# Substitutions in a nanobody modelled against a MerR-type helix-turn-helix protein

The site posed a problem of mixed chemistry: leucine and isoleucine side chains, which favor burial, lay among charged groups and loop backbone, which need water or polar partners. The target was an HTH merR-type domain-containing protein from unclassified Candidatus Omnitrophota, possibly a single domain of it. All structures and binding outcomes here were predicted computationally, and none was measured experimentally.

Target sequence: MDDNLVSIEQLAKMLGVSTATINYYTNLGLFKVTDRRGNARLYQKDIAKKLHEQIRQLRKQGYSLRVIQERLDKGYSI

Starting nanobody: QVQLQESGGGLVQAGGSLRLSCAASGNIISSNLNGWYRQAPGKEREFVAAIFSGGSTLYADSVKGRFTISRDNAKNTVYLQMNSLKPEDTAVYYCASGNFKYWGQGTQVTVSS

Computed backbone of the complex, before any changes:
Amino acid sequence: MDDNLVSIEQLAKMLGVSTATINYYTNLGLFKVTDRRGNARLYQKDIAKKLHEQIRQLRKQGYSLRVIQERLDKGYSI
Amino acid sequence: QVQLQESGGGLVQAGGSLRLSCAASGNIISSNLNGWYRQAPGKEREFVAAIFSGGSTLYADSVKGRFTISRDNAKNTVYLQMNSLKPEDTAVYYCASGNFKYWGQGTQVTVSS
Repeated sequence: MDDNLVSIEQLAKMLGVSTATINYYTNLGLFKVTDRRGNARLYQKDIAKKLHEQIRQLRKQGYSLRVIQERLDKGYSI
Repeated sequence: QVQLQESGGGLVQAGGSLRLSCAASGNIISSNLNGWYRQAPGKEREFVAAIFSGGSTLYADSVKGRFTISRDNAKNTVYLQMNSLKPEDTAVYYCASGNFKYWGQGTQVTVSS
């Protein structure tokens, strides 16, 4: 259970992005804060990794983050 | 206090199907991230599938195309339809709900060759 939870810093390192990018995706609802440990936000690494892969693929196809967000809100598989 | 109750596990032949259910005692399915994990003996717990509050789904590559996660918000229940089962799908399957804050006790799925 806890061995799959990572901090924003760990997640940023795993995905090769800045913590600012993780925060931005979280604010858009593309990433979900799974748990908290004190003041630290924790993410499920398997979910975030898979989401990031799908986001990158859609971005390569020319979709904006706004369009990707709308697909998630409408229940499309990504 | 939220309780999760899994059902639908059992023994099935390879190529067969099972449907797992996870009923939550509280109204936590519709507005949260919910999902399924599994753990085979001697292996790490691995992600299987997730469904977001908006209805979007994610799958592990090993089950994509064979498993379908769904939910019934009125029944406060999450489902995992497992088709074309393989012996390597043998594991204890765990329901996770409420943004993975709550976990069930697990249900055994055994796929015989």

Numbering ran sequentially along each chain and followed no antibody scheme. In the starting model, the binder's F47, F52, L58 and F100 rested against a target helix bearing D46, I47, K50 and L51. Binder S56 met the target's L72 to Y76 segment, while binder Y37 and D61 made polar contacts with target Q44 and K50, respectively. Each trial was compared with the parent sequence, meaning the best design up to that point.

1. L to I at position 33 (CDR1) and G to N at position 54 (CDR2) reduced predicted binding. Binder L33 had lacked a steady contact, and G54 had only skimmed target L72 to G75. The variant could not be placed reliably, so contacts did not explain the loss.

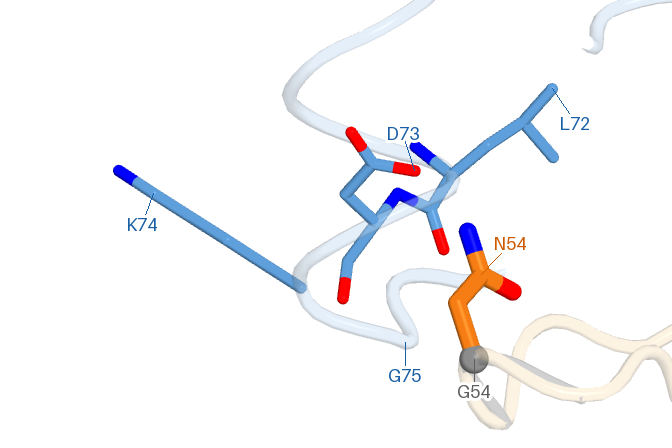
G to N at position 54 near target L72 to G75, with the variant laid onto the earlier pose; old side chains are gray, new ones orange and target residues blue. Throughout, dashed lines are the polar contacts of just the one model drawn; the text goes by what most predictions agree on, which may be fewer bonds.

2. With S to R at position 56 and Y to K at position 59, both in CDR2, predicted binding was essentially unchanged. Arginine stayed against target L72 and G75 but lost serine's hydrogen bonds to the backbone of L72 and Y76. Position 59 lost its faint contact with target K50, as binder D61 lost its salt bridge there. New contacts from binder N99 and K101 to target K32, T34 and D35 may have compensated. The parent sequence was kept.

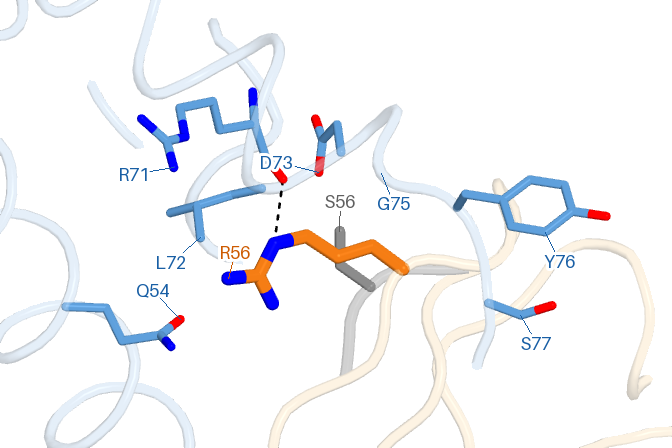
S to R at position 56, with target L72, G75 and Y76.

3. A to F at position 50 and T to S at position 57, both in CDR2, gave a variant inferior by the score. Binder A50 had lain just within reach of target I47, and T57 of S77 and I78. A phenyl ring may not have fitted in place of a methyl group, but no dependable model showed this.

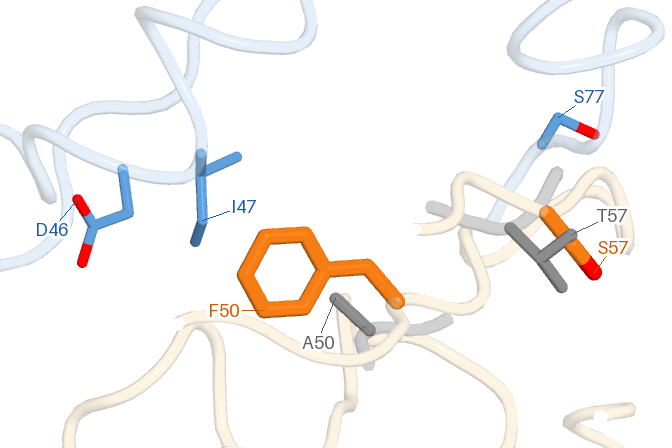
A to F at position 50 and T to S at position 57, with target D46, I47 and S77.

4. S to D at position 31 (CDR1) with T to I at position 57 scored about level with the parent sequence, which was retained. Neither residue at position 31 held a steady contact. The binder adopted a different pose, in which I57 grazed target Y76 instead of S77 and I78, burying little of its added nonpolar surface against the target.

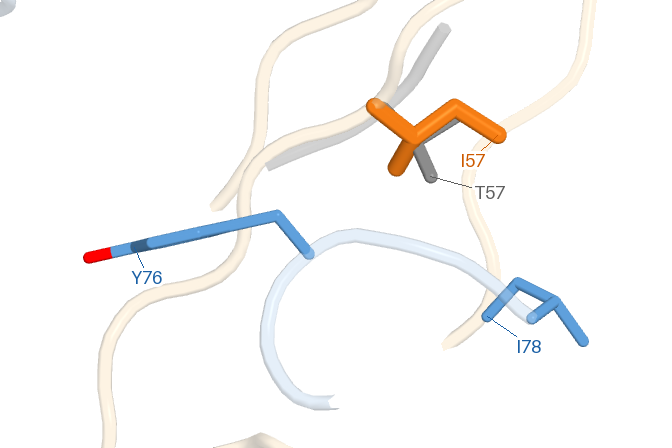
T to I at position 57, with target Y76 and I78 and the old binder laid onto the new pose.

5. T to L at position 57 and L to Q at position 58 (CDR2) reduced predicted binding. Binder L58 had nestled against target I47, K50 and L51, where a polar amide would plausibly suit less well. The variant's placement was uncertain, and the two effects could not be separated.

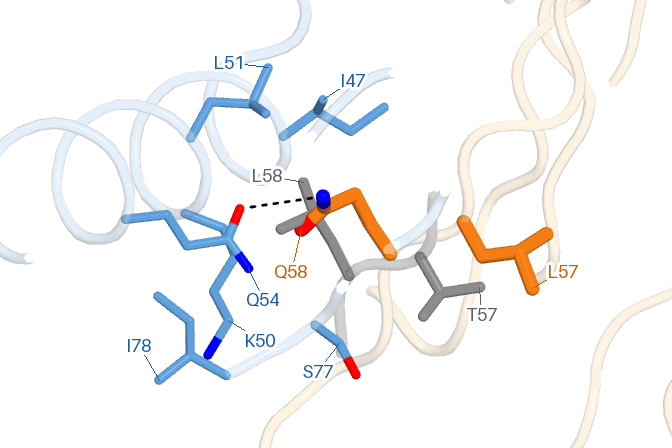
T to L at position 57 and L to Q at position 58, with target I47, K50, L51, S77 and I78.

6. After F to V at position 52 (CDR2) and T to H at position 57, predicted binding was about the same. Valine removed the ring that had leaned on target L51, and histidine enlarged a marginal residue. No reliable pose emerged, so the tie was weak evidence that the ring was dispensable. Neither substitution was kept.

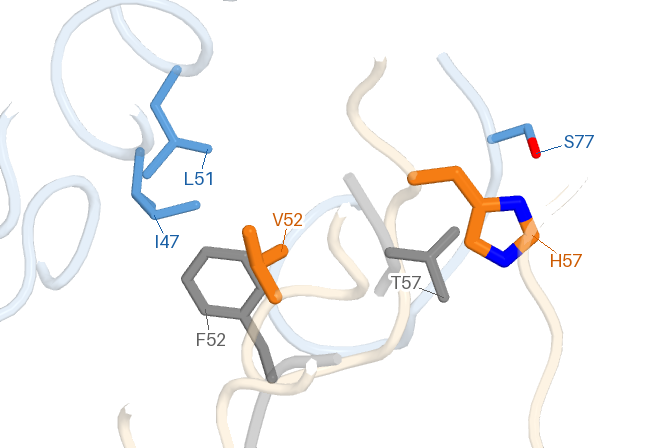
F to V at position 52 and T to H at position 57, with target I47, L51 and S77.

7. The variant with G to H at position 54 and F to S at position 100 (CDR3) was inferior by the score. Binder F100 had covered target Q44 and I47, which a small polar serine would shield poorly. Histidine near target L72 and D73 could also have contributed, and the new contacts were unresolved.

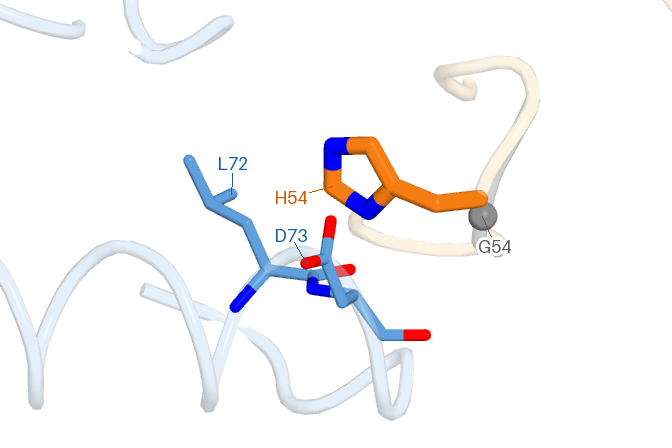
G to H at position 54, with target L72 and D73 and the variant laid onto the earlier pose.

8. L to F at position 33 and S to D at position 56 reduced predicted binding. Binder L33 had no steady contact to lose, whereas S56 had bonded to the target backbone. A carboxylate cannot donate hydrogen bonds and would be unfavorable near carbonyl oxygens, although no trustworthy model tested that explanation.

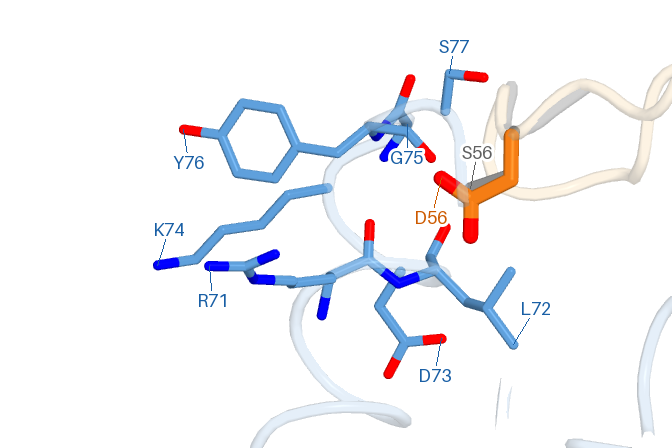
S to D at position 56, with target R71 to S77 and the variant laid onto the earlier pose.

9. L to Y at position 58 combined with F to L at position 100 was inferior by the score. Both original residues had contacted target I47, one now giving way to a bulkier side chain and the other to a smaller one. The prediction did not settle on a binding arrangement.

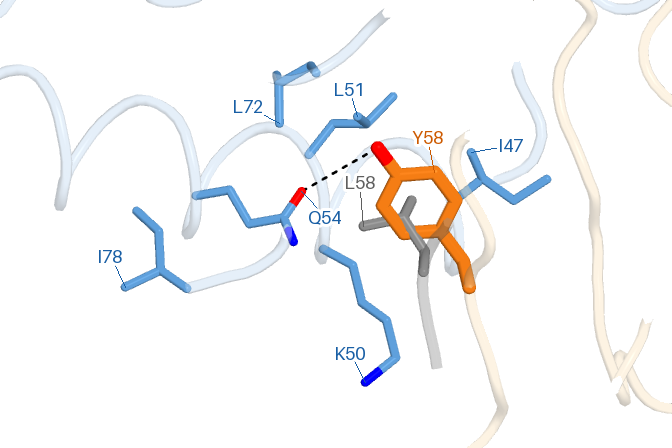
L to Y at position 58, with target I47, K50 and L51.

10. F to L at position 100, made alone, left predicted binding effectively unchanged and was not carried forward. Leucine preserved the contacts with target Q44 and I47, suggesting that an aromatic ring was unnecessary. Binder G54 and S56 gained hydrogen bonds to the backbone of target G75 and R71, without net benefit. This result implicated tyrosine at position 58 in the loss in trial 9.

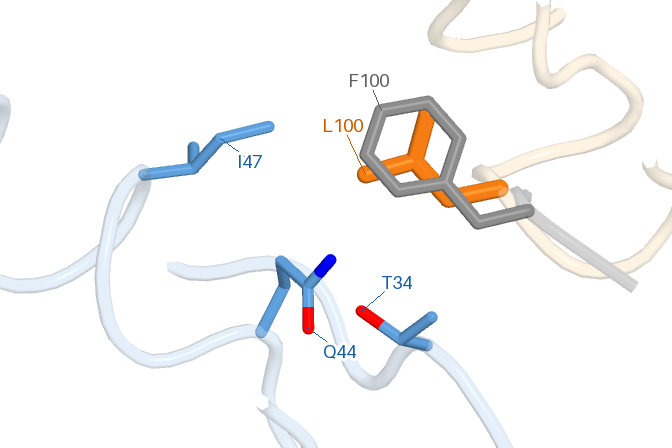
F to L at position 100, with target T34, Q44 and I47.

11. With S to T at position 56 and L to F at position 58, predicted binding was reduced. Threonine added a branch beside target L72 and G75, and phenylalanine replaced the leucine against target I47, K50 and L51 with a rigid ring. Either could have crowded the interface, but the pose was too uncertain to tell.

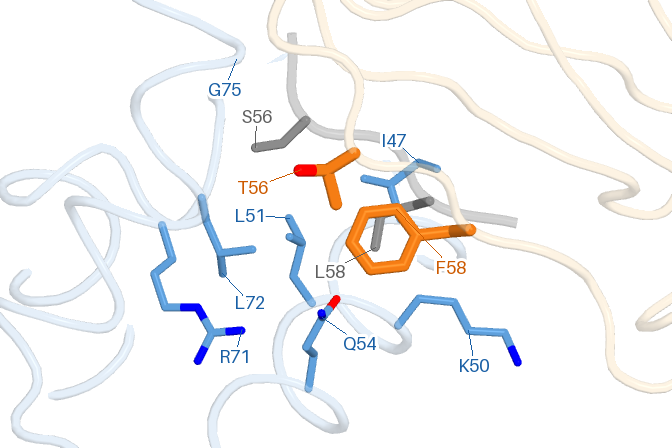
S to T at position 56 and L to F at position 58, with target I47, K50, L51, L72 and G75.

12. F to E at position 52 and L to H at position 58 proved inferior by the score. Both original side chains had lain against target L51, and their replacements were charged or polar. Poorer nonpolar burial was a likely cause, though the variant yielded no credible complex.

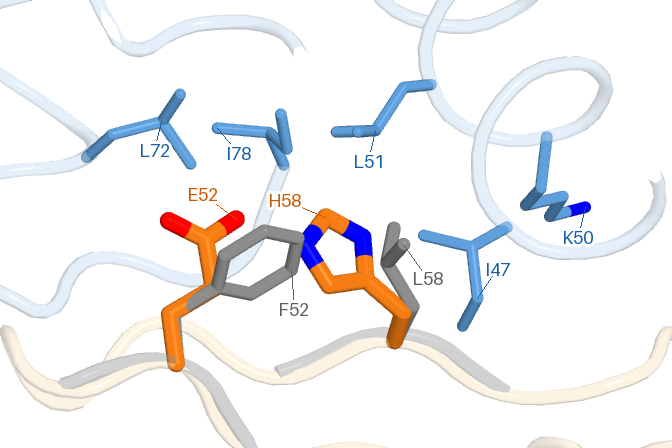
F to E at position 52 and L to H at position 58, with target I47, K50, L51 and L72 and the variant laid onto the earlier pose.

13. S to G at position 56 greatly improved predicted binding, and the variant became the parent sequence. Serine's hydrogen bonds gave way to a backbone-to-backbone bond with target L72, and binder T57 formed two more with target Y76 and I78. Binder F52 also reached target L72, while F47 left target D46. Glycine, lacking a side chain and allowing unusual backbone angles, probably let the two main chains pair. Arginine, aspartate and threonine, each tried with a second substitution, had brought no such gain.

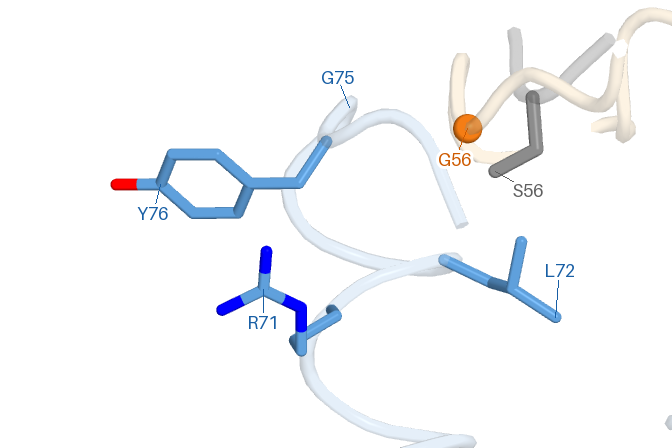
S to G at position 56, with target R71, L72, G75 and Y76.

14. G to Q at position 54 with Y to H at position 59 was superior by the score, and both were carried forward. Binder Q54 lay against target D73, which glycine had only brushed, while H59 remained marginal near target S77. Binder Y37 lost its hydrogen bond to target Q44, and L58 left target K50 and L51. The new contact may have helped, but neither substitution was isolated. Asparagine and histidine at position 54 had appeared in inferior pairs on the earlier parent sequence, so no general preference for polar groups followed.

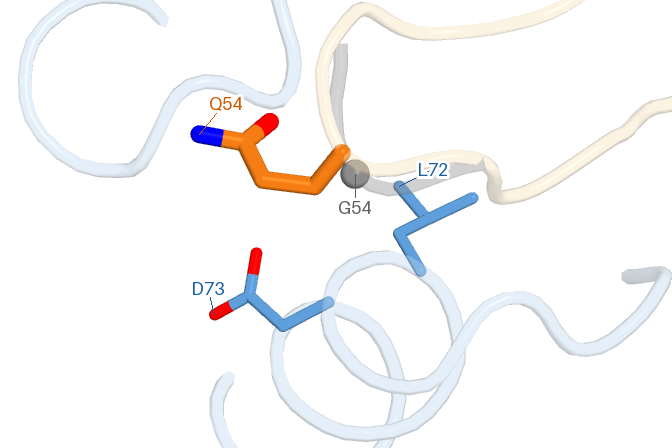
G to Q at position 54, with target L72 and D73.

15. K to I at position 101 (CDR3) sharply reduced predicted binding and was discarded. Lysine had lain along target T34 and D35 and formed a salt bridge with D35, whereas isoleucine kept only the T34 contact. Loss of the charge pair was the likely cause. New contacts from binder Q54, T57 and L58 to target L72, S77 and K50, respectively, did not offset it.

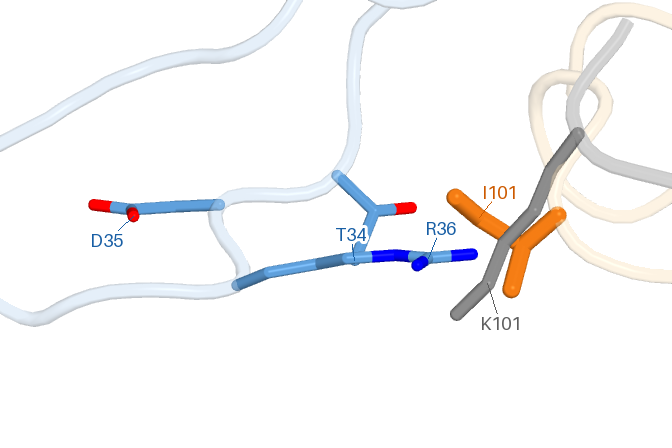
K to I at position 101, with target T34, D35 and R36.

16. G to E at position 55 (CDR2) was far inferior by the score and was not retained. Glycine had skirted target L72 and G75, and glutamate only grazed D73 to G75. The pose shifted, and all three backbone bonds from binder G56 and T57 disappeared, although L58 gained contact with target I47, K50 and L51. The loop probably needed glycine's flexibility here, and repulsion from target D73 may have added to the penalty.

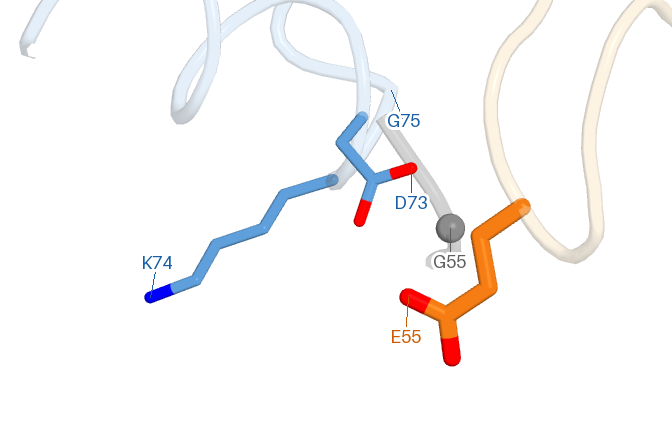
G to E at position 55, with target D73, K74 and G75.

The best design came from trial 14 and carried G to Q at position 54, S to G at position 56 and Y to H at position 59. It was far superior to the start by the score, and its interface was predicted with confidence.

Final nanobody: QVQLQESGGGLVQAGGSLRLSCAASGNIISSNLNGWYRQAPGKEREFVAAIFSQGGTLHADSVKGRFTISRDNAKNTVYLQMNSLKPEDTAVYYCASGNFKYWGQGTQVTVSS

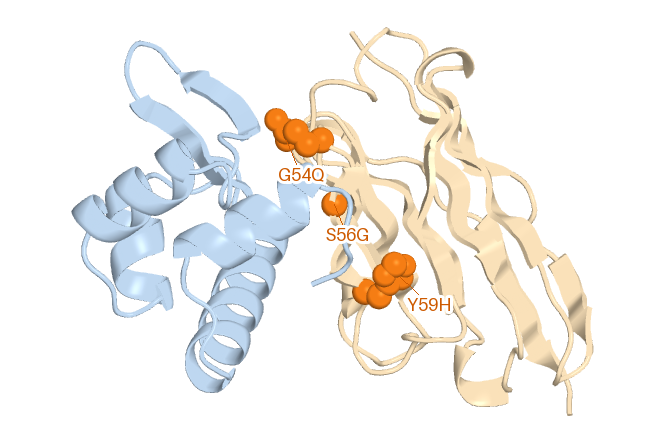
The whole final complex, with the target pale blue, the binder pale orange and side chains that differ from the start as orange spheres.

The predictions favored backbone pairing between CDR2 and target L72, Y76 and I78, supported by glycine at binder positions 55 and 56. They also favored lysine at binder position 101, opposite target D35, with binder N99 bonding to the target backbone at V33 and T34. Glutamine at binder position 54, against target D73, was favored only as part of a pair with H59.

Nonpolar binder side chains carried much of the remaining interface: F47 on target I47 and K50, F52 on target L51 and L72, L58 on target Q54 and I78, and F100 on target Q44 and I47. Leucine served about equally at position 100 in the starting design. The predictions most clearly disfavored glutamate at position 55 and isoleucine in place of the charge at position 101. On weaker evidence from paired substitutions, they also disfavored aromatic or polar replacements for binder L58.